The target is a protein containing a DUF3067 domain. The site considered here combines an exposed strand with neighboring helices and loops, and offers both charged and hydrophobic side chains. Every structure and effect on binding described here is computed, not measured in a laboratory.

Target sequence: MTGEDLRQLLLNKWGRSYDVQLRRTQGKIFLQVMWKYLEQASFPLSEAEYKAHLDSIASYLNEFGGVGQVRTYITQTRDRPRLGKAVSIPLDLGERASEWLL

The binder is an antibody Fv, which starts as: VH: EVQLVESGGGLVQPGGSLRLSCAASGFTFSEFKMNWVRQAPGKGLEWVGEIKTKKLSYTTHYAESVKGRFTISRDDSKNSLYLQMNSLKTEDTAVYYCARLRPFKLPWIIDDEKEDPWGQGTTVTVSS VL: DIVMTQTPLSLSVTPGQPASISCKSSQSLLASLGVLFLNWVLQKPGQSPQRLIYEASYLDSGVPDRFSGSGSGTDFTLKISRVEAEDVGVYYCMQLFSLPTFGQGTKLEIK

The two are predicted to dock like this:
């Protein structure tokens, strides 16, 4: 998975290049699809910065085996990002990733 | 507020046994690997061992200096970490800390659990 | 086991002067994604240890910006640009690449 693949997954599901972030909370890791998006005039990143950010997120998912979980969750969810309410995708990572992050 | 509190230290003879406890609060204890670290009088820090989460089958690892003599366990329902010390030696005399040690934080990850807490320590003295 | 070697083991510094502590590991602490498995821990007099710097160069919350960490691979440095009285204590480097090990500690004192 590349950052562009991740962007296309978001575009195909919701029609927007939503911002994404990794979040560690309560001993768990989530990929959060945020309510802000690149096509918004007020979005704080340039397109190049957004693409680089998505490449970083994709590299994490590739390294720790999160790609299938993300694709499956986005495909199946009926939720969409809304102001103040991200779509939070729980990641069940391998033992090595758990030891690195927890 | 995140807190770790050790107890159970005391004076014990060589060859004896002692059980230390660590009470955790302010975080979801069951989701974190936990560690014991000790400090001999006037000396530096020495890692003693770790116990992983239920998801990782509560797997334990120990420093070579204590392997076969010390056993780490946890009770997630009581938010408690334990250290069973058997066949104690004078070189086991130390302050024992429980600690949450995390390997790293990626700079672009949002981290709601920013602290790596240590307890206040409990003193074990092994002497005849 | 990964051996961590600190120099100097003791430092006596006039307030306002800089301080520098070296830490060397017996093998590289650089992992995938460019992550450095090196933390710095401070134990102030009469207190428990506390993390000061993680991943070689990132300051923990509430740590003054006069502290900095640098290095890669096997060679790491902690610097204090201007030492203050509250900085006294013992500084340890710690690796988390494998089973944790600590340096011997560097005791920082005020002249």
């Amino acid at each position: 998975m590349t950052g562009e693949d991740l962007r296309q997954l978001l575009l195909n599901k919701w029609g927007r290049s939503y911002d994404v972030q990794l979040r560690r909370t309560q001993g768990k890791i989530f990929l959060q699809v945020m309510w802000k998006y690149l096509e918004q005039a007020s979005f704080p990143l340039s397109e190049a910065e957004y693409k680089a950010h998505l490449d970083s997120i994709a590299s994490y998912l590739n390294e720790f085996g999160g790609v299938g979980q993300v694709r499956t969750y986005i495909t199946q969810t009926r939720d969409r990002p809304r102001l103040g309410k991200a779509v939070s995708i729980p990641l069940d990572l391998g033992e090595r990733a758990s030891e690195w992050l927890l | 507020e995140v807190q770790l509190v050790e107890s159970g230290g005391g004076l014990v003879q060589p060859g004896g046994s002692l059980r230390l406890s660590c009470a955790a609060s302010g975080f979801t204890f069951s989701e974190f690997k936990m560690n014991w670290v000790r400090q001999a009088p006037g000396k530096g820090l020495e890692w003693v061992g770790e116990i992983k989460t239920k998801k990782l089958s509560y797997t334990t690892h120990y420093a070579e200096s204590v392997k076969g003599r010390f056993t780490i366990s946890r009770d997630d329902s009581k938010n408690s970490l334990y250290l069973q010390m058997n066949s104690l030696k004078t070189e086991d005399t130390a302050v024992y800390y429980c600690a949450r040690l995390r390997p790293f934080k990626l700079p672009w990850i949002i981290d709601d659990e920013k602290e790596d807490p240590w307890g206040q320590g409990t003193t074990v003295t092994v002497s005849s | 086991d990964i051996v961590m070697t600190q120099t100097p083991l003791s430092l006596s510094v006039t307030p306002g002067q800089p301080a520098s502590i070296s830490c060397k590991s017996s093998q590289s602490l650089l992992a995938s994604l460019g992550v450095l498995f090196l933390n710095w821990v401070l134990q102030k007099p009469g207190q428990s240890p506390q993390r000061l710097i993680y991943e070689a160069s990132y300051l923990d919350s509430g740590v003054p910006d006069r502290f900095s960490g640098s290095g890669s691979g096997t060679d790491f440095t902690l610097k204090i640009s201007r030492v203050e009285a509250e900085d006294v204590g013992v500084y340890y480097c710690m690796q988390l690449f494998s089973l944790p090990t600590f340096g011997q500690g560097t005791k920082l004192e005020i002249k």

Residues are numbered sequentially along each chain, not by an antibody scheme. Each mutant is made from the best design so far, called the reference, and compared with it.

We begin with heavy-chain L56R/D111P, which puts a positive charge in CDR-H2 and a proline in CDR-H3. The starting design has no reliable placement on the target, so neither old residue has assignable contacts. Where does this mutant land relative to the reference?

Result: Below it, in the prediction. Its placement is also uncertain, so contacts cannot explain the drop, and neither mutation can be blamed alone. The starting design remains the reference.

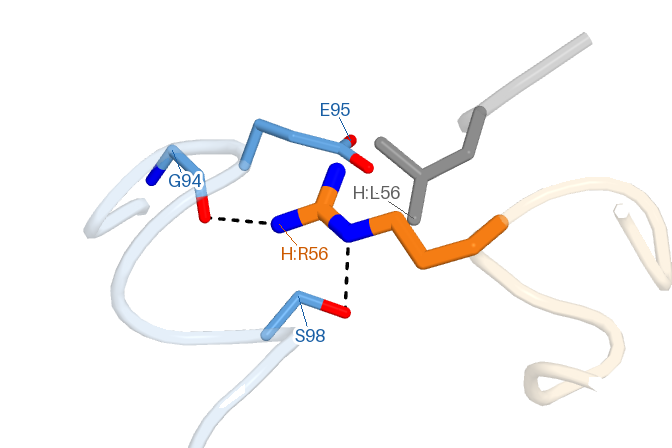
Heavy-chain L56R is shown with the old side chain in gray, the new one in orange, and target Gly94, Glu95 and Ser98 in blue. Only one of the repeated predictions is pictured each time, with dashes for its possible hydrogen bonds; the text counts only contacts that most of the models share.

Heavy-chain P107K replaces a rigid CDR-H3 proline, whose contacts are likewise unknown, with a flexible lysine. Does it undermine whatever the reference already does well?

Result: No, it builds on it: predicted binding improves, and P107K is carried forward. Lys107 makes no consistent contact with the target. The benefit may lie in the backbone, since removing proline frees the loop to take other shapes and restores an amide hydrogen.

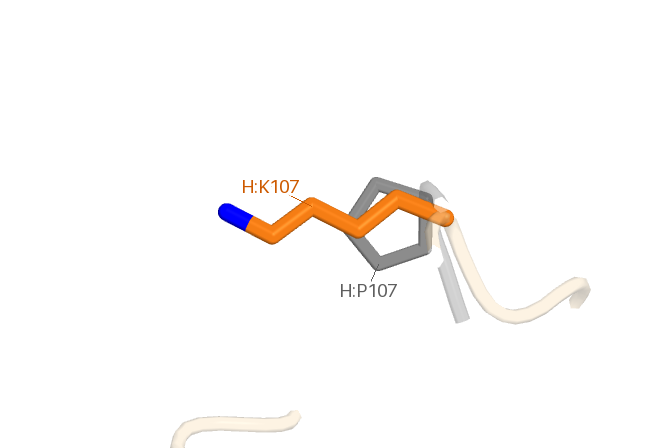
Heavy-chain P107K is shown, with no target residue near enough to draw.

Next door, heavy-chain Trp108 rests against target Ser56 and Tyr60, both in a helix. W108F gives it a smaller aromatic side chain. Claim: this mutant and the reference bind about equally. True or false?

Result: True, they are predicted to bind about equally. Phe108 keeps the contact with target Ser56 but loses Tyr60, which suggests that a smaller ring suffices in this setting. The reference retains tryptophan.

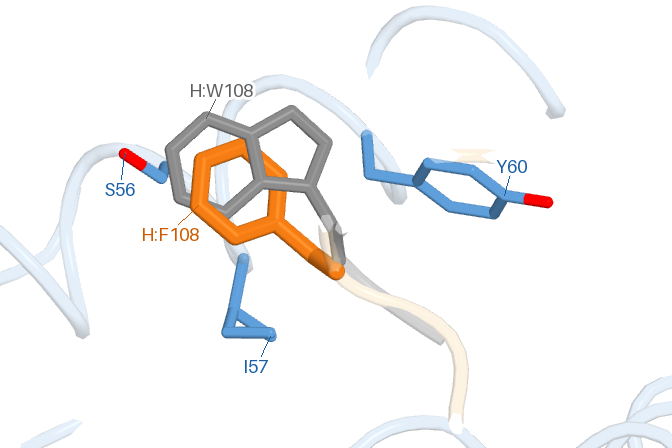
Heavy-chain W108F is shown with target Ser56, Ile57 and Tyr60.

Heavy-chain Phe104, also in CDR-H3, lies against target Trp100 and Leu101. F104A trims it to a methyl group. Does this mutant bind more tightly than the reference?

Result: Yes, far more tightly in the prediction, and it becomes the reference. Ala104 forms a backbone-to-backbone hydrogen bond with target Trp100. Heavy-chain Leu106 now reaches that tryptophan too, while heavy-chain Lys107 and Trp108 gain hydrogen bonds from their backbones to target Tyr60. The bulky ring probably keeps the loop from settling, so a contact that looks useful can obstruct better ones.

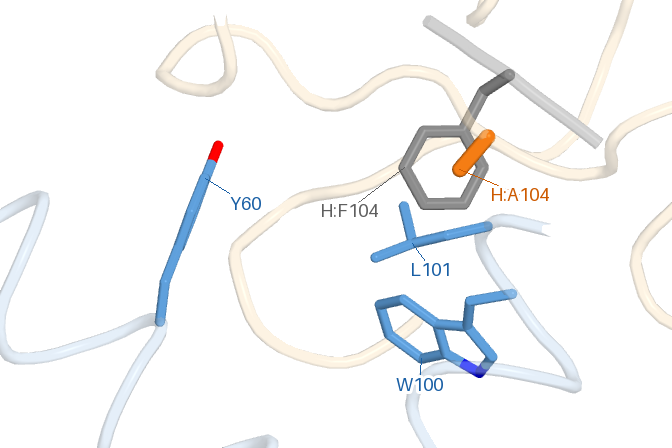
Heavy-chain F104A is shown with target Tyr60, Trp100 and Leu101.

Heavy-chain Leu106 now sits among target Tyr60, Phe64, Trp100 and Leu101. L106V keeps it hydrophobic but shortens it. I only have budget for mutants that improve binding. Does L106V qualify?

Result: It doesn't; predicted binding falls sharply. Val106 touches only target Tyr60. Heavy-chain Phe32 and Arg102 also lose target Leu102, and the arginine loses Leu101 as well. Leucine's reach and shape seem to suit this hydrophobic patch in a way that valine, branched close to the backbone, cannot match.

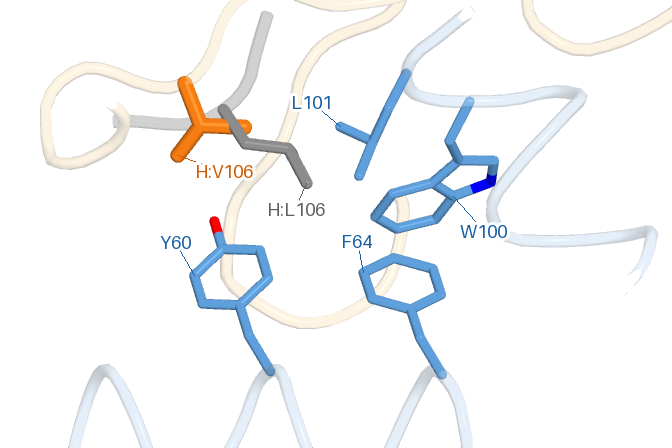
Heavy-chain L106V is shown with target Tyr60, Phe64, Trp100 and Leu101.

In CDR-H2, heavy-chain Leu56 leans on target Glu95 and Ser98. L56S makes it small and polar. Where does this mutant land relative to the reference?

Result: On par, as modelled, so leucine stays. Ser56 has no lasting target contact, but heavy-chain Lys55 gains a hydrogen bond to the backbone of target Leu93. Either that bond compensates, or leucine contributes little against such polar neighbors.

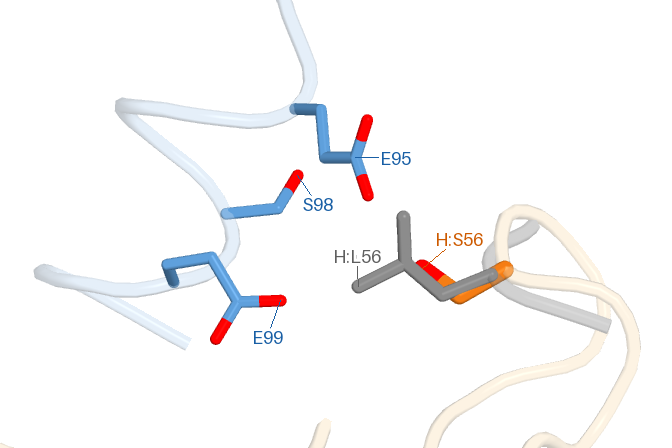
Heavy-chain L56S is shown with target Glu95, Ser98 and Glu99.

Now take heavy-chain E31R/light-chain L33T. Glu31, in CDR-H1, touches target Gly27 and forms a salt bridge with Lys28. Leu33, in CDR-L1, lies along target Ser59, Tyr60, Glu63 and Phe64. Does this pair undermine what the reference does well?

Result: Yes, predicted binding is far worse, and the antibody can no longer be placed with confidence. Arginine would plausibly repel target Lys28, and threonine would offer the aromatic rings less hydrophobic surface. Either or both could be responsible, and neither is kept.

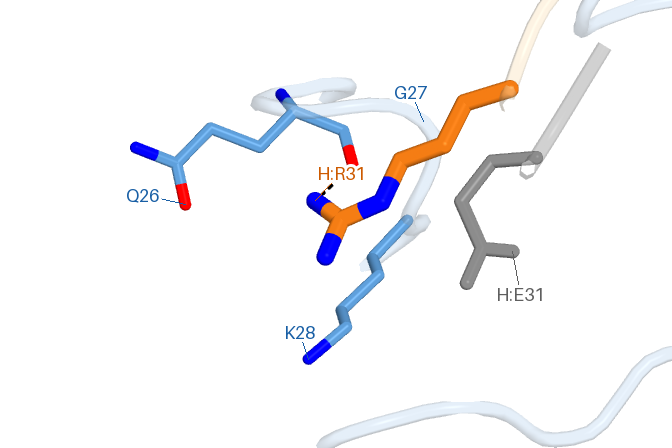
Heavy-chain E31R is shown with target Gln26, Gly27 and Lys28.

Heavy-chain T53N/R102Q introduces amide side chains. Thr53, in CDR-H2, has no regular partner on the target. Arg102, in CDR-H3, touches target Leu101, Leu102 and the similarly charged Arg24. Claim: this mutant and the reference bind about equally. True or false?

Result: False; the mutant is predicted to bind better, and both mutations join the reference. Asn53 only grazes target Leu102, while Gln102 stays against target Arg24 and gives up the leucines. A neutral side chain may relieve repulsion beside that arginine, though neither mutation is tested alone.

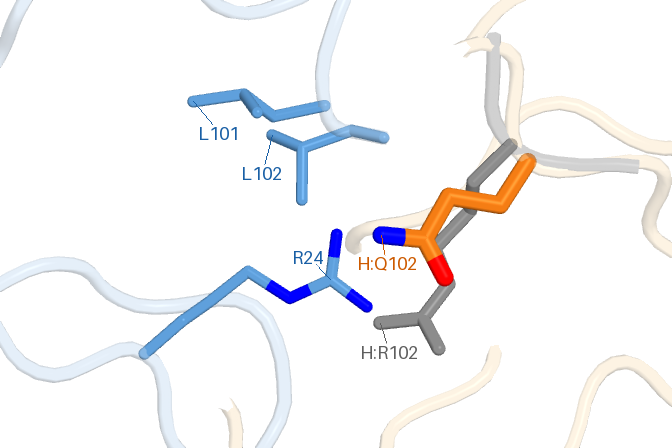
Heavy-chain R102Q is shown with target Arg24, Leu101 and Leu102.

Heavy-chain Thr28, in CDR-H1, meets Gln26 in a target loop. T28V swaps its hydroxyl for a methyl group. Does this mutant bind more tightly than the reference?

Result: No, about as tightly in the prediction, and threonine stays. Val28 still meets target Gln26, so the hydroxyl appears dispensable. A new backbone hydrogen bond between heavy-chain Lys33 and target Leu102 brings no evident net gain.

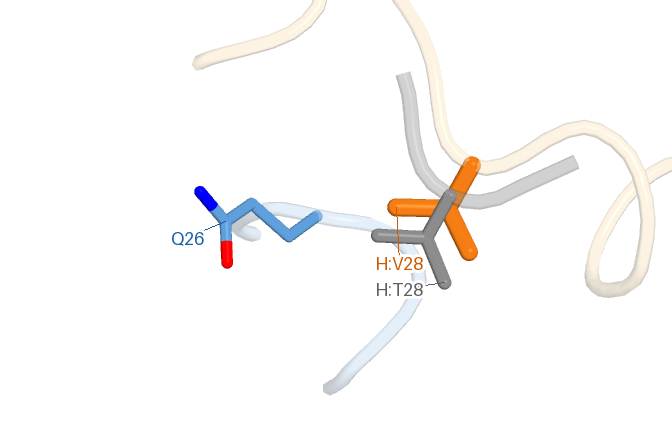
Heavy-chain T28V is shown with target Gln26.

Heavy-chain Asp112, in CDR-H3, lies against the target strand, forming a salt bridge with Arg23, a hydrogen bond with Thr25 and a backbone-to-backbone hydrogen bond with Arg24. D112G removes its side chain. If I can pay only for improved binding, does this mutant qualify?

Result: It doesn't; computed binding drops steeply. Gly112 holds none of those contacts, even the backbone bond. Heavy-chain Lys55, Lys107 and Asp111 lose contacts with target Gly94, Tyr60 and Arg24, respectively, although heavy-chain Leu56 picks up target Glu99. Aspartate probably anchors the loop, whereas glycine removes the charge and adds flexibility.

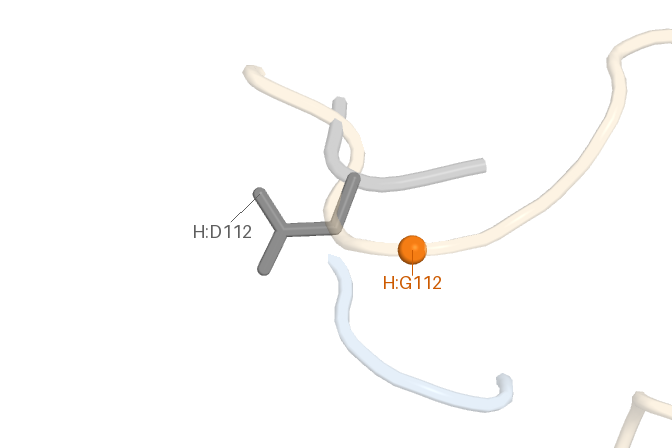
Heavy-chain D112G is shown with the old binder laid onto the new pose and no target residue near enough to draw.

Consider heavy-chain L106Y/D111Q. Leu106 occupies the patch formed by target Tyr60, Phe64, Trp100 and Leu101, while Asp111 rests on target Arg24 and forms a salt bridge with it. Where does this mutant land relative to the reference?

Result: Far below it in predicted binding. Tyr106 retains only target Leu101, and Gln111 trades the salt bridge for a hydrogen bond. CDR-H1 gains contacts with target Gln26 and Lys28, but heavy-chain Phe32, Lys55 and Lys107 lose target Leu102, Gly94 and Tyr60, respectively. Tyrosine may be too large where valine is too short, although the lost charge could also contribute.

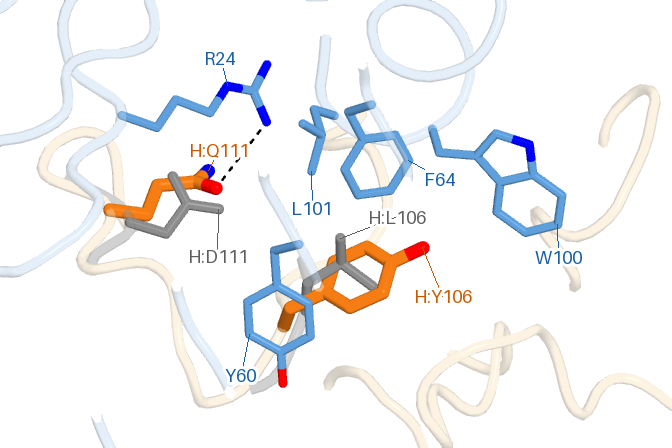
Heavy-chain L106Y/D111Q is shown with target Arg24, Tyr60, Phe64, Trp100 and Leu101.

Heavy-chain Ala104 meets target Trp100 through a hydrogen bond between their backbones. A104V adds hydrophobic bulk there. Does it undermine what the reference does well?

Result: Yes, and the predicted loss is large. Val104 keeps the bond and adds packing against target Trp100, yet heavy-chain Asp112 stops packing against target Arg23, and light-chain Leu33 loses target Phe64. With valine and phenylalanine both inferior to alanine, the likely lesson is that bulk here disturbs how the rest of the interface sits.

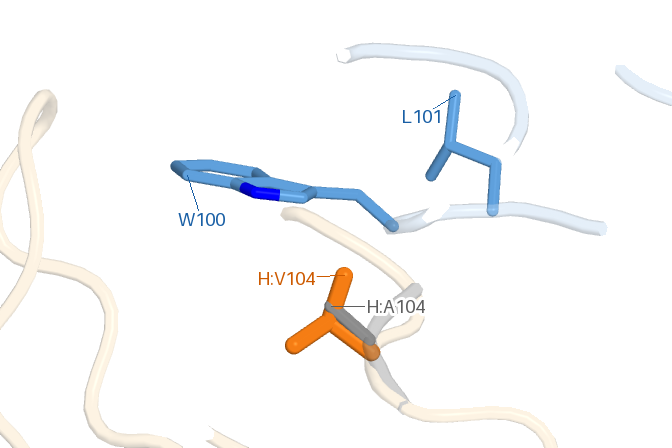
Heavy-chain A104V is shown with target Trp100 and Leu101.

Heavy-chain I109M/light-chain F37L exchanges hydrophobic residues in CDR-H3 and CDR-L1. Ile109 spans from target Leu22, Arg23 and Arg24 on the strand to Tyr60 and Leu101 on the helices. Phe37 touches target Trp100. Claim: this mutant and the reference bind about equally. True or false?

Result: False; the mutant is expected to bind far worse. Met109 keeps the strand but loses the helices, while Leu37 still reaches target Trp100. Heavy-chain Lys55, Lys107 and Trp108 lose target Gly94, Tyr60 and His53, respectively. Branched isoleucine may fill this junction better than flexible methionine, but the light-chain mutation could share the blame.

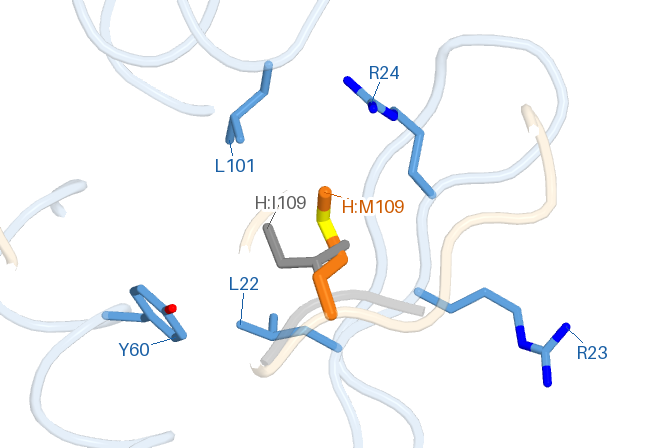
Heavy-chain I109M is shown with target Leu22, Arg23, Arg24, Tyr60 and Leu101.

Heavy-chain Ile110, in CDR-H3, covers target Gln21 and Arg23, while its backbone pairs with those of Leu22 and Arg24. I110D makes it acidic. Does this mutant bind more tightly than the reference?

Result: No, far less tightly, as modelled. Asp110 preserves the backbone pairing and gains a salt bridge with target Arg23, but isoleucine's packing disappears. Heavy-chain Lys55 and Asp112 lose packing against target Gly94 and Arg23, respectively, and heavy-chain Trp108 loses its hydrogen bond to target Tyr60. Covering the strand seems to matter more here than another charge pair.

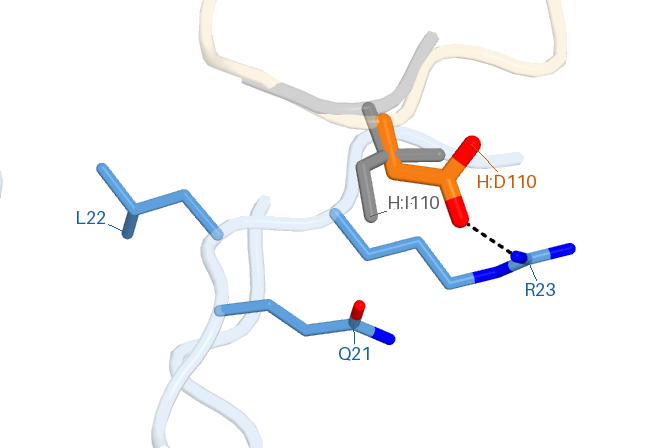
Heavy-chain I110D is shown with target Gln21, Leu22 and Arg23.

Heavy-chain Gln102 rests against target Arg24. Q102E gives it a negative charge with little change in shape. My budget covers only mutants that improve binding. Does Q102E qualify?

Result: It doesn't; predicted binding goes down. Glu102 forms a salt bridge with target Arg24, while heavy-chain Lys55 loses target Gly94. These contacts do not readily explain the decline. Since heavy-chain Asp111 already pairs with that arginine, another acid may not repay the cost of shedding its water.

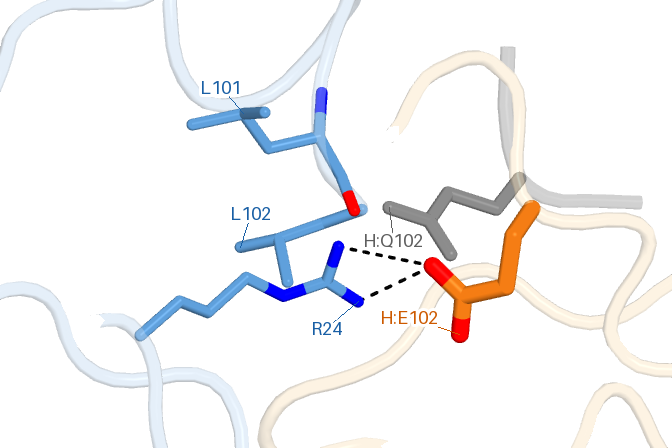
Heavy-chain Q102E is shown with target Arg24, Leu101 and Leu102.

The best design overall carries heavy-chain T53N/R102Q/F104A/P107K. It is predicted to bind far better than the start, with moderate confidence in its interface.

Its sequence: VH: EVQLVESGGGLVQPGGSLRLSCAASGFTFSEFKMNWVRQAPGKGLEWVGEIKNKKLSYTTHYAESVKGRFTISRDDSKNSLYLQMNSLKTEDTAVYYCARLQPAKLKWIIDDEKEDPWGQGTTVTVSS VL: DIVMTQTPLSLSVTPGQPASISCKSSQSLLASLGVLFLNWVLQKPGQSPQRLIYEASYLDSGVPDRFSGSGSGTDFTLKISRVEAEDVGVYYCMQLFSLPTFGQGTKLEIK

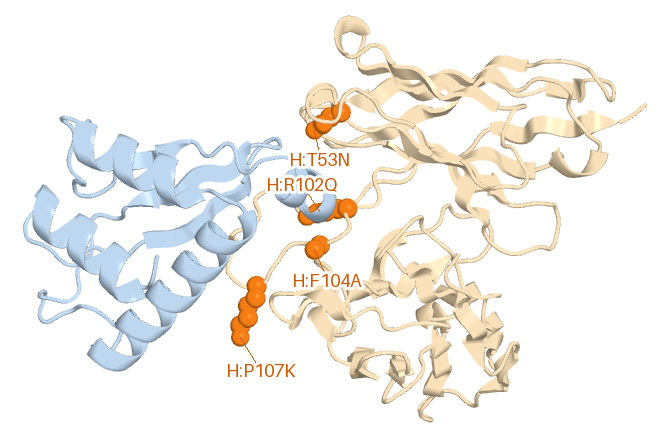
The final complex is shown with the target in pale blue, the binder in pale orange and the side chains that differ from the start as orange spheres.

So what does this target want from a binder? The predictions favor a CDR-H3 that engages strand and helices together. Along the strand, they favor heavy-chain Ile110 for packing and backbone pairing, and Asp112 to meet target Arg23 and Thr25. Toward the helices, they favor heavy-chain Leu106 among target Tyr60, Phe64, Trp100 and Leu101. Nearby heavy-chain positions do best with a small alanine at 104 and lysine over proline at 107, while either aromatic tried at 108 serves.

Paired mutations give more tentative support to heavy-chain Ile109 between strand and helices, heavy-chain Glu31 and Asp111 opposite target Lys28 and Arg24, and light-chain Leu33 and Phe37 against the target's aromatic rings. Neutral glutamine appears preferable to either charge at heavy-chain 102, while heavy-chain 28 and 56 tolerate some change. The predictions argue against bulk at heavy-chain 104, reshaping Leu106, stripping Asp112, or trading hydrophobic packing for an extra salt bridge.